Designing a minibinder against a ChrR-like cupin

The target is a ChrR-like cupin domain-containing protein from Chromobacterium.

Target sequence: MDNTAPILTSSSDWHWSPTPYPGADFVWLRRNPDGGGSALLKLAKGAKLPLHQHPGTEQVFVTAGKLKVGEHVLNKGDHLFIDAHVPHTVEALQATVYLTLSETDGVELLEPGQTG

Starting minibinder: SIEAILAFAKKKYAEKNPDKADLFEKAFKEALEKFRKGNKLKLPRKELDKFYKYMKDKYGINPEDYKDALNIPQ

Predicted complex (target, then binder):
């Protein structure tokens, strides 16, 4: 019975949690049992996520504001697909909310200033 | 950055274990170095689980006290 039922997450249920990065908060909408899921990121104007990459694919969909992902500027309604292991930065050019869809769990972090 | 993740994880751990923040920082740095490959830290789900087990087995550090710092969407 419960294994097949849809799972609703209403916006009234959102509980924003801080990230390590100033001005950036998140809420998980779905955490898949085998890894990955969907989340909203809320970034204040000028907030940044440093250079990073993911072990799986990522999709970004801007629901509000204006977001720079690497060299791409995304407005409300824009979508960006990012393949696994592709490095990128994130910067909010305006106060922004975006949906991220992650294929899998995990972190891939790059050391700044060490690569020549 | 790794420094930001360390600081965030240390803060989370210290909230539940206030007198063990320095112990956590030392353990977490050592574990990160063990799992690092060159200038990259790659911890997909299976490596994250090994990282958690290593921290618990070697240092007695419970993943529930800090793992949320490693589960941030981006």
């Amino acid at each position: 019975m419960d294994n097949t039922a849809p799972i609703l997450t209403s916006s009234s249920d959102w509980h924003w949690s801080p990230t390590p990065y100033p001005g950036a908060d998140f809420v998980w909408l779905r955490r898949n049992p085998d890894g990955g899921g969907s989340a909203l990121l809320k970034l204040a104007k000028g907030a940044k996520l440093p250079l990073h990459q993911h072990p799986g694919t990522e999709q970004v969909f801007v629901t509000a504001g204006k977001l720079k992902v690497g060299e791409h500027v995304l407005n409300k309604g824009d979508h960006l697909f990012i393949d696994a292991h592709v490095p990128h930065t994130v910067e909010a050019l305006q106060a922004t909310v975006y949906l991220t869809l992650s294929e899998t769990d995990g972190v891939e972090l790059l050391e700044p200033g060490q690569t020549g | 950055s790794i420094e930001a993740i360390l600081a965030f994880a240390k803060k989370k751990y210290a909230e539940k274990n206030p007198d063990k923040a320095d112990l956590f920082e030392k353990a977490f740095k050592e574990a990160l170095e063990k799992f690092r490959k060159g200038n990259k830290l790659k911890l997909p789900r299976k490596e994250l689980d090994k990282f958690y087990k290593y921290m618990k087995d070697k240092y007695g550090i419970n993943p529930e006290d800090y793992k949320d710092a490693l589960n941030i969407p981006q």

All structures and effects on binding described here come from computer modelling, not from measurement.

Step 1 applies I2Y, P44Y, I72T and Q74M to the starting design, and predicted binding is improved. At the binder's C-terminus, Gln74 hydrogen bonds to target His52 and, through its backbone, to Tyr98. Met74 trades those bonds for a largely nonpolar pocket formed by target Tyr21, Leu49, Pro50, His52, Val107 and Leu109. In the loop after the binder's strand, Tyr44 keeps proline's contact with target Pro55, reaches Gly106 and hydrogen bonds to Glu108. Binder Tyr2 and Thr72 keep their predecessors' partners. The broader packing probably explains the gain, though no single mutation can be credited. This design becomes the parent, the running best on which further mutations are made.

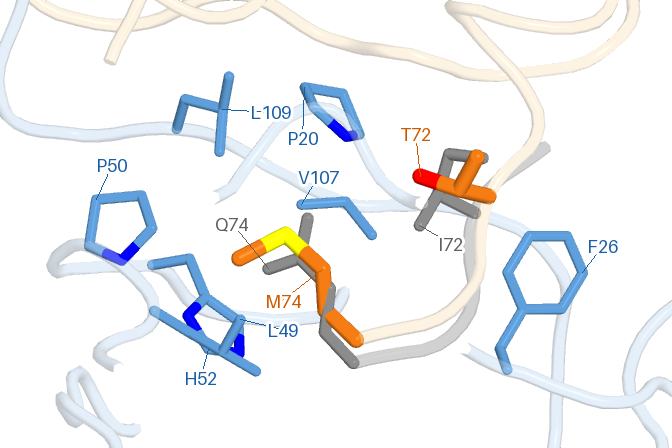
Q74M and I72T, with old side chains in gray, new ones in orange and target residues, including Pro20, Phe26, Leu49 and His52, in blue. In every panel, a dashed line is a polar contact in that particular model; a bond that most other predictions lack is treated as absent in the text.

Step 2 tries Y2P, T72V and M74R, and the modelled interaction gets weaker. In the binder's first helix, Pro2 only grazes target Leu109, against which Tyr2 rests, while Val72 in the tail loses target Thr19. Binder Arg74 hydrogen bonds to target Tyr21 and, by its backbone, to Tyr98, but gives up Pro50 and Leu109. A charged group may suit this greasy pocket less well than methionine does. The parent is kept.

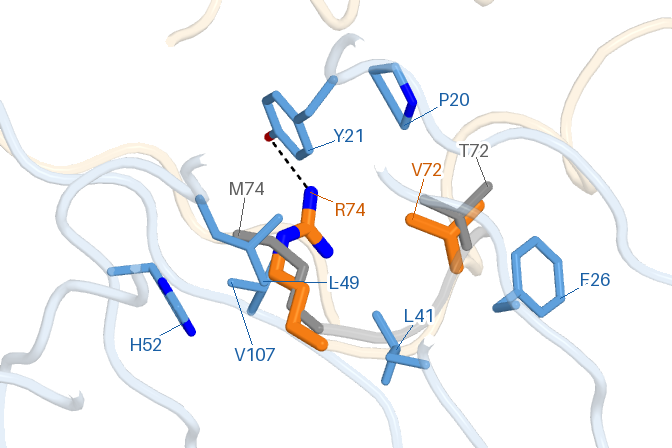
M74R and T72V near target Pro20, Tyr21, Phe26, Leu49 and His52.

Step 3 combines F8I, N39S and L41E, a set predicted to be very harmful. In the parent, Phe8 of the first helix lies across target Pro18, Thr19 and Pro20, Asn39 touches target Pro112, and the strand residue Leu41 pairs its backbone with target Leu109. The variant cannot be placed reliably, so its contacts are unknown. Losing an aromatic face and putting a charge on the strand are both plausible costs.

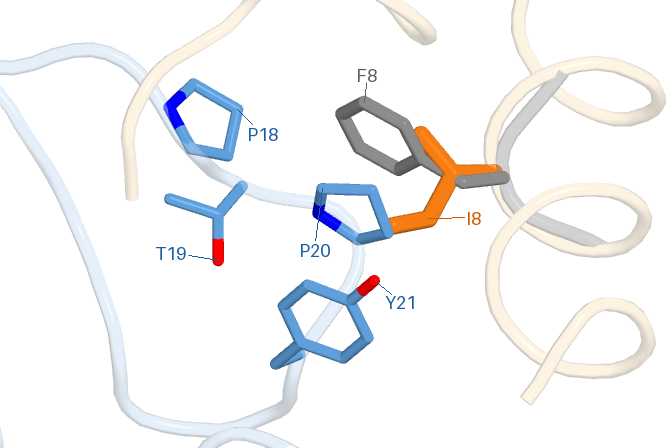
F8I laid onto the parent's pose, beside target Pro18, Thr19, Pro20 and Tyr21.

In step 4, F8T, G38E, L43V and Y44T sharply reduce predicted binding. Binder Gly38 has no stable partner, but the other mutations all shorten interface side chains: Phe8 on the target's Pro18 to Pro20 loop, Leu43 on target Leu109, and Tyr44 on target Pro55, Gly106 and Glu108. No trustworthy complex emerges, and the blame cannot be divided.

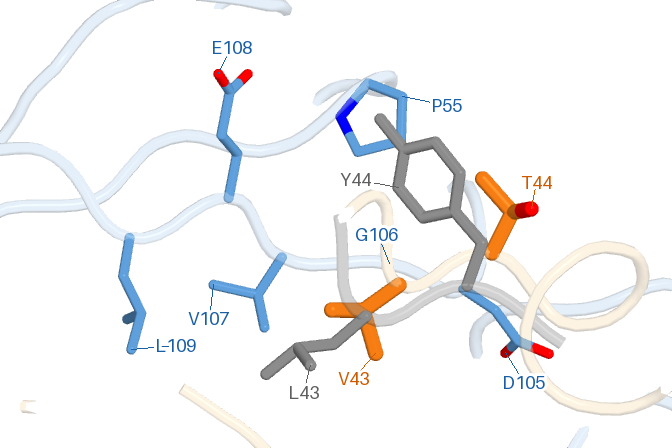
L43V and Y44T near target Pro55 and the stretch from Asp105 to Leu109.

Step 5 brings S1N, F8I and K42R, and the variant badly underperforms in silico. Its position on the target is uncertain. Binder Ser1 and Lys42 only brush the target in the parent, so suspicion falls on the loss of Phe8. Aromatic rings stack well against proline, and a branched isoleucine may be a poor substitute beside target Pro18 and Pro20.

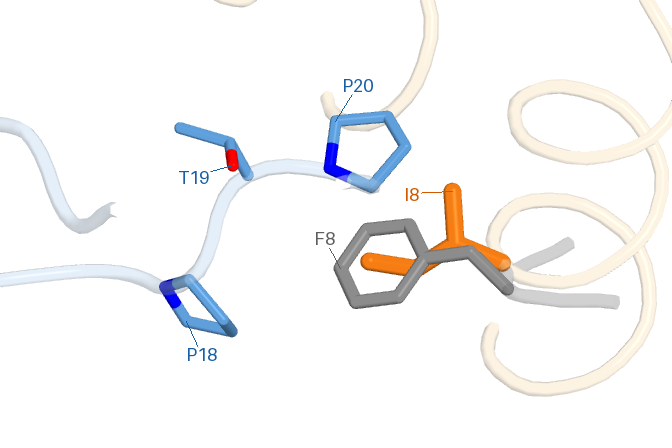
F8I beside target Pro18, Thr19 and Pro20.

With L41R, L43V, N71E and P73F in step 6, the modelled interaction gets much weaker. The parent's Leu41 and Leu43 form backbone hydrogen bonds to target Leu109 and Val107, as neighbouring strands do in a sheet. Binder Asn71 is peripheral, but Pro73 nestles among the target's Phe26, Trp28, Ala39 and Leu41. The model finds no convincing arrangement for the variant. Phenylalanine may be too large for the proline's site, and the strand mutations may also contribute.

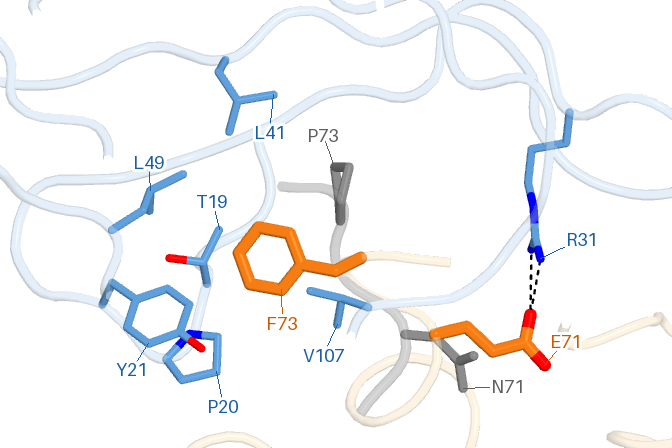
P73F and N71E with target residues including Pro20, Tyr21, Arg31 and Leu41.

Step 7 makes the mutations E3D, F8Y and L43I, and predicted binding is reduced. Binder position 3 has no lasting contact before or after. Tyr8 keeps the ring's contacts and adds a hydrogen bond to the backbone of target Pro18. Binder Ile43 stays paired with the target strand while its side chain shifts from Leu109 to Val107, which binder Met74 no longer touches. The tail may be slightly disturbed, but the contacts offer no firm explanation.

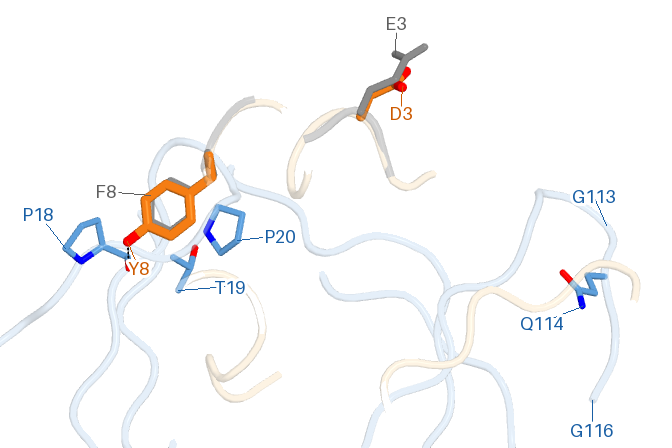
F8Y and E3D with target Pro18, Thr19, Pro20 and Gln114.

Step 8 introduces Y2H, K40N and Y44T, which together are predicted to be helpful. In the loop before the binder's strand, Asn40 replaces lysine's salt bridge to target Glu108 with a hydrogen bond and still rests on Glu108 and Leu110. Binder His2 lets go of target Leu109, Thr44 retains only target Pro55, and binder Leu41 takes over from Leu43 against target Leu109. Since the other two mutations shed contacts, the compact asparagine is a reasonable but unproven source of the gain. All three pass into the new parent.

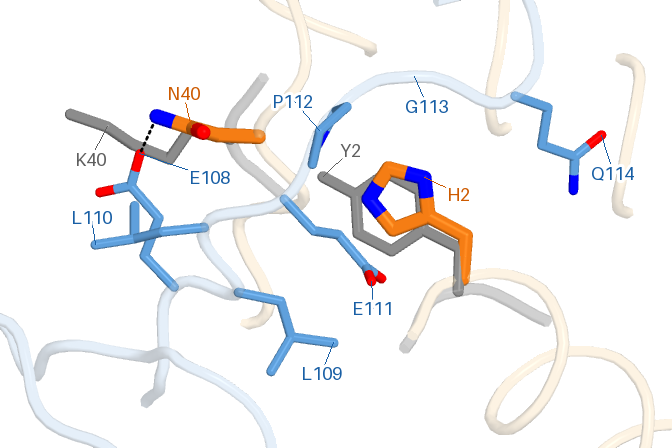
K40N and Y2H along the target segment from Glu108 to Gln114.

The step 9 variant carries E3R, R45F and N71Q and underperforms this parent in silico. Arg45, in the binder's third helix, forms a salt bridge with target Asp105, whereas Phe45 finds no regular partner. Binder position 3 stays off the interface, and position 71 still just skims target Trp28 and Arg31. Exchanging a charged residue for a hydrophobic ring with no target surface to cover may be the cost.

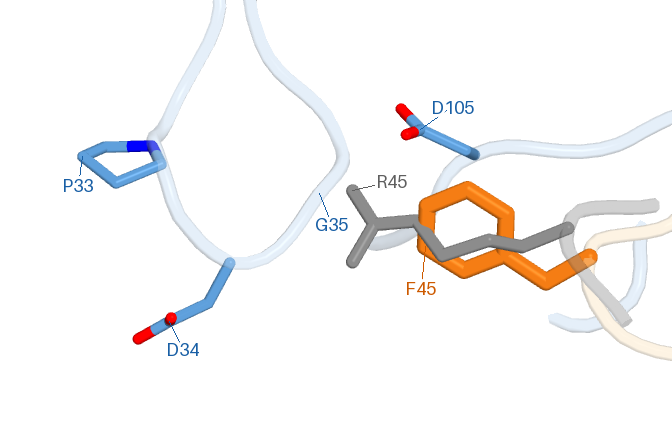
R45F near target Pro33, Asp34, Gly35 and Asp105.

Step 10 tests N40D, L43V, P73I and M74Q, and predicted binding falls steeply. Without a dependable structure, only the parent's contacts give clues. Binder Asp40 would put a negative charge beside target Glu108, and Val43 would offer less side chain to target Val107. In the tail, Ile73 removes the proline ring from target Phe26 and Trp28, and Gln74 returns a polar amide to methionine's pocket.

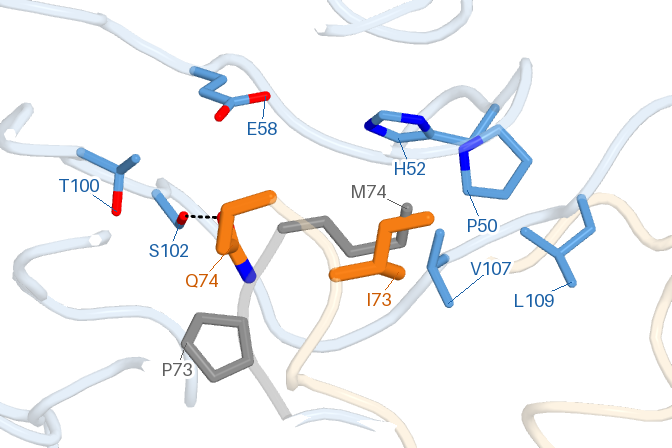
M74Q and P73I with target residues including Pro50, His52, Val107 and Leu109.

In step 11, F8T, L43V and M74Q are predicted to be strongly harmful. The binder no longer has a well-defined place on the target. These mutations strip nonpolar surface from the helix over target Pro20, the strand beside target Val107 and the tail near target Leu49, so they probably weaken several anchors at once.

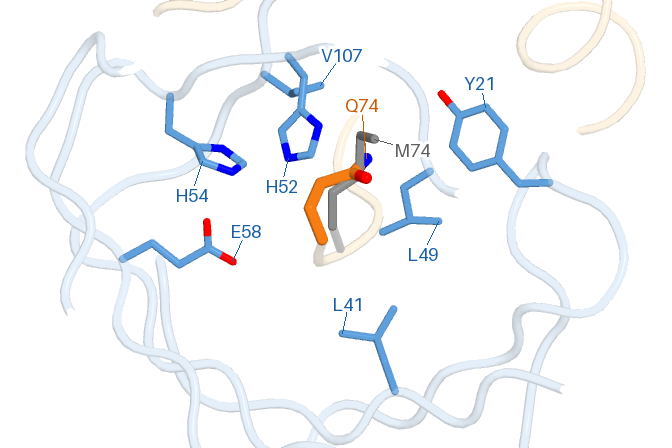
M74Q with target residues including Tyr21, Leu49, His52 and Val107.

Step 12 makes S1M, N40L and T44M, and the modelled interaction becomes far weaker. Binder Met1 gains target Leu109, but Leu40 loses target Glu108 and Leu110, and Met44 loses target Pro55. The backbone hydrogen bonds from binder Leu41 and Leu43 to the target strand also vanish. New contacts, such as a salt bridge from binder Lys42 to target Glu108, suggest a shifted binder that gains too little to make up for the lost pairing.

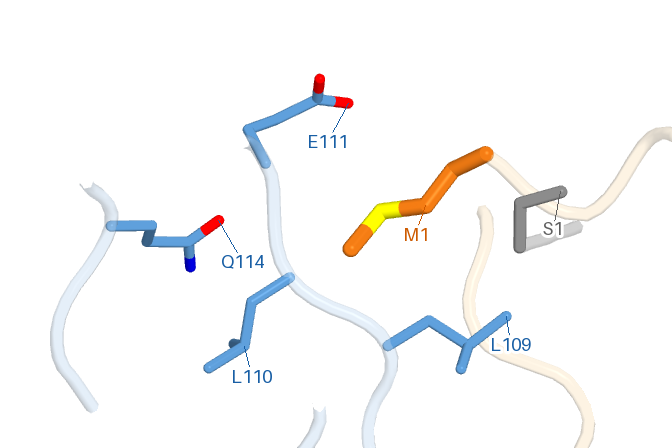
S1M near target Leu109, Leu110, Glu111 and Gln114, with the parent laid onto the variant's pose.

Step 13 groups F8T, N40D and L43V, and predicted binding is greatly reduced. The variant's geometry is too uncertain to read. Threonine cannot cover the target's Pro18 to Pro20 loop as binder Phe8 does, and valine shortens the side chain facing target Val107. Aspartate resembles asparagine in shape but lacks its hydrogen bond donor, so it may repel target Glu108.

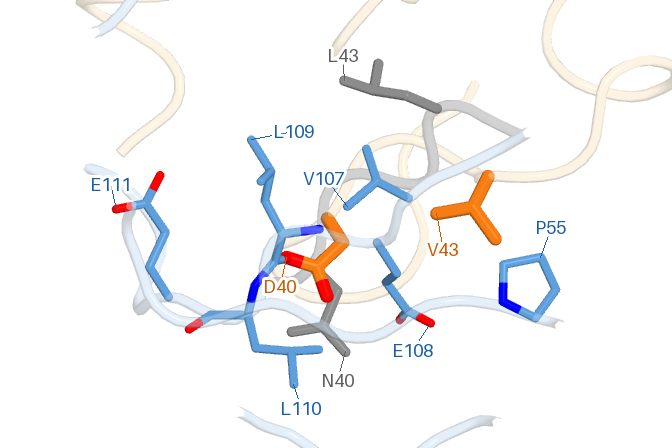
N40D and L43V laid onto the parent's pose, near target Pro55 and Val107 to Glu111.

E3H, A4E and P73L make up step 14, which underperforms by a wide margin in silico. In the parent, Glu3 is off the interface, Ala4 sits against target Tyr21, and Pro73 occupies the site by target Phe26 and Trp28. The model cannot settle on a complex for the variant. Glutamate may crowd the tyrosine, and leucine lacks the ring with which proline stiffens the tail.

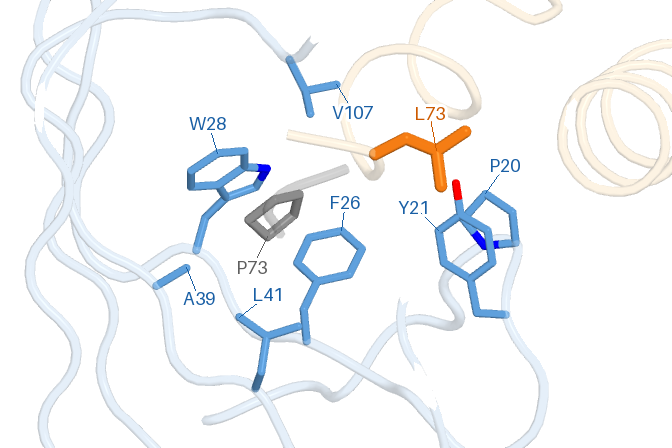
P73L laid onto the parent's pose, among target Phe26, Trp28, Ala39 and Leu41.

Step 15 applies H2Y, T44Y and R45K, and the modelled interaction gets stronger. Where binder Thr44 reaches only target Pro55, Tyr44 also covers Gly106, Val107 and Glu108. Binder Tyr2 and Lys45 make no persistent target contact, so the salt bridge to target Asp105 proves dispensable here. The wider aromatic packing is the likeliest benefit, which would mean step 8 gained in spite of Y44T, although neither step isolates that position. This variant is now the parent.

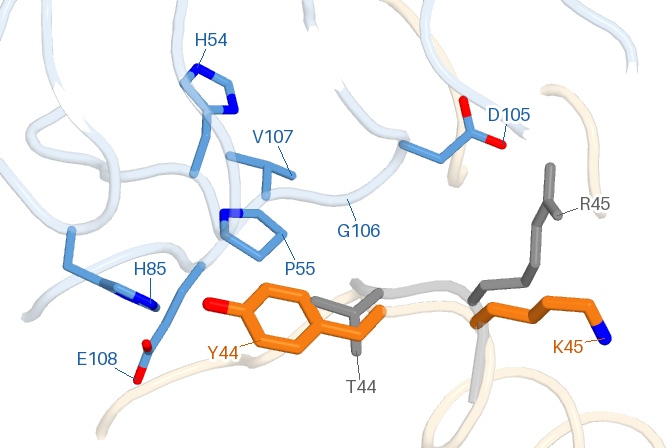
T44Y and R45K near target Pro55 and Asp105 to Glu108.

In step 16, I5V, L41A and K42R are predicted to do substantial harm. Ile5, in the binder's first helix, spans target Pro20 and Leu109, while Val5 reaches only Pro20. Binder Ala41 keeps its backbone pairing and contact with target Leu109, and Arg42 lies against target Glu108 as lysine does. The contacts change little for so large a loss. Trimming two side chains around the same target leucine may leave it loosely packed.

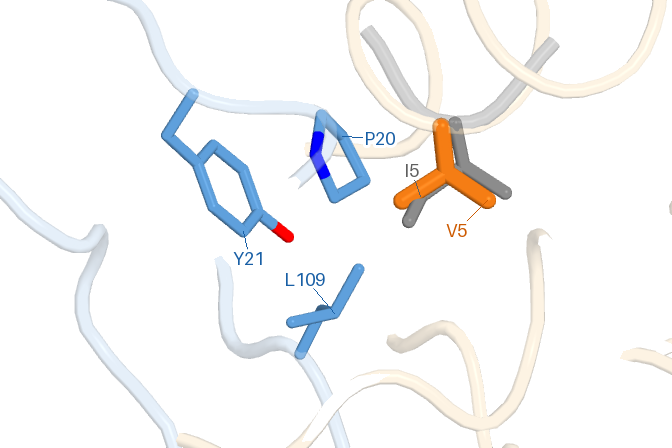
I5V beside target Pro20, Tyr21 and Leu109.

Step 17 repeats F8T, L43V and M74Q on the present parent, and predicted binding again drops heavily. As in step 11, no reliable bound structure results. The binder's restored Tyr44 apparently cannot offset smaller or more polar side chains facing target Pro20, Val107 and Leu49.

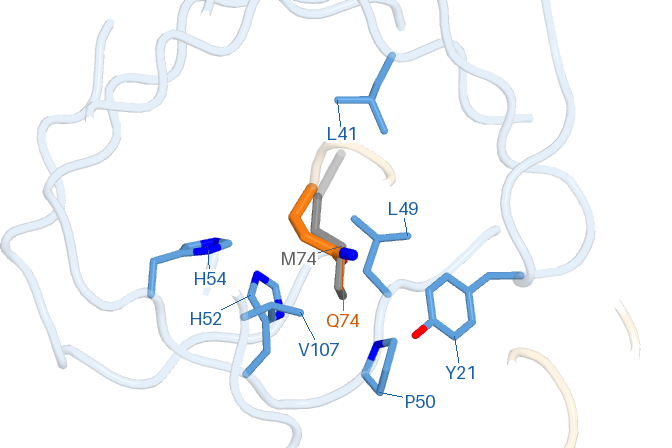
M74Q with target residues including Tyr21, Leu49, Pro50 and His52.

Step 18 tries F8M, N40D, A69I and P73E, and the modelled interaction weakens severely. The new contacts cannot be assigned with any assurance. Binder Met8 removes the ring over target Pro20, and Ile69 adds bulk where alanine only grazes that same proline. Binder Asp40 would face the like charge of target Glu108, while Glu73 would bring a carboxylate into the nonpolar site by target Phe26 and Trp28.

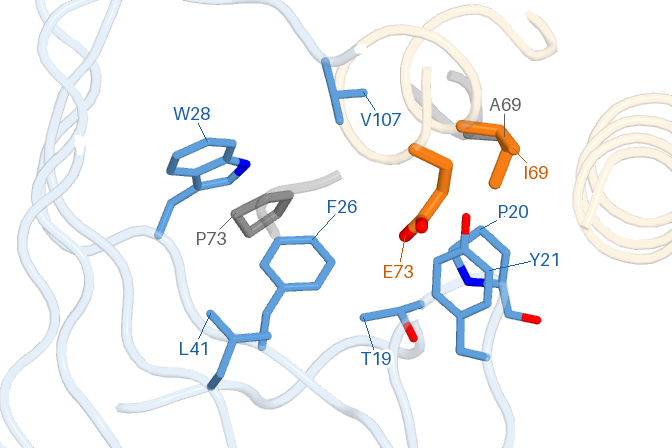
P73E and A69I laid onto the parent's pose, near target Pro20, Phe26, Trp28 and Leu41.

Step 19 combines I5V, F8Y and L41F, and the variant greatly underperforms in silico. Binder Val5 keeps target Pro20 and picks up Tyr21 but again loses Leu109. Tyr8 hydrogen bonds to the backbone of target Pro18, Phe41 retains leucine's contacts with target Leu109, and binder Asn40 loses a hydrogen bond to the backbone of target Glu111. Altered packing around target Leu109 is a possible cause. As in step 7, the tyrosine's extra hydrogen bond does not ensure a better prediction.

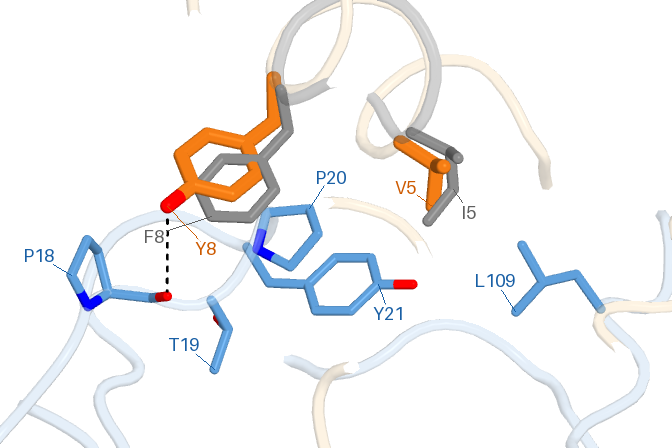
F8Y and I5V beside target Pro18 to Tyr21 and Leu109.

The best design overall comes from step 15. It differs from the start by I2Y, K40N, P44Y, R45K, I72T and Q74M, its predicted binding is much improved, and its interface is modelled with confidence.

Final sequence: SYEAILAFAKKKYAEKNPDKADLFEKAFKEALEKFRKGNNLKLYKKELDKFYKYMKDKYGINPEDYKDALNTPM

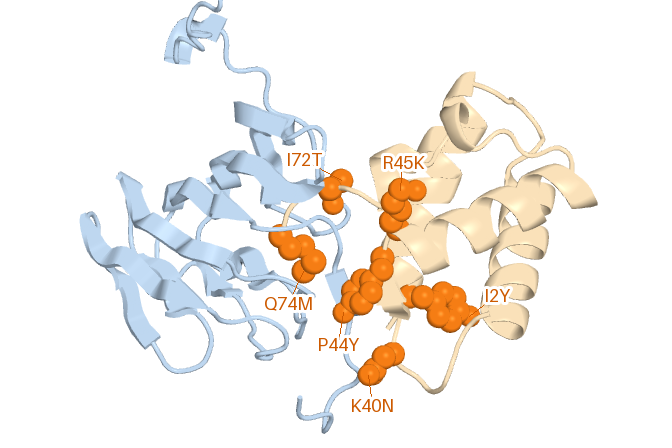
The whole final complex, with the target in pale blue, the binder in pale orange and side chains that differ from the start as orange spheres.

Against this target, the predictions favor a short binder strand paired with target Val107 to Leu109, with leucines at binder positions 41 and 43. At its flanks they favor a neutral amide, Asn40, that hydrogen bonds to target Glu108 and the Glu111 backbone, and a broad ring, Tyr44, over target Pro55 and Gly106. From the first helix they favor a small Ala4 against target Tyr21, an Ile5 long enough to bridge target Pro20 and Leu109, and Phe8 across target Pro18 to Pro20. In the tail they favor a rigid Pro73 against target Phe26 and Trp28 and a flexible, nonpolar Met74 in the pocket around target Leu49 and His52.

The predictions disfavor every variant that replaces binder Ile5, Phe8, Leu41, Leu43 or Pro73, puts aspartate at position 40, or exchanges Met74 for a polar or charged residue. These mutations always come in groups, so each individual preference is an inference. Taken together, the modelled results favor preserving the strand pairing and close nonpolar packing over adding a side-chain hydrogen bond or salt bridge at their expense.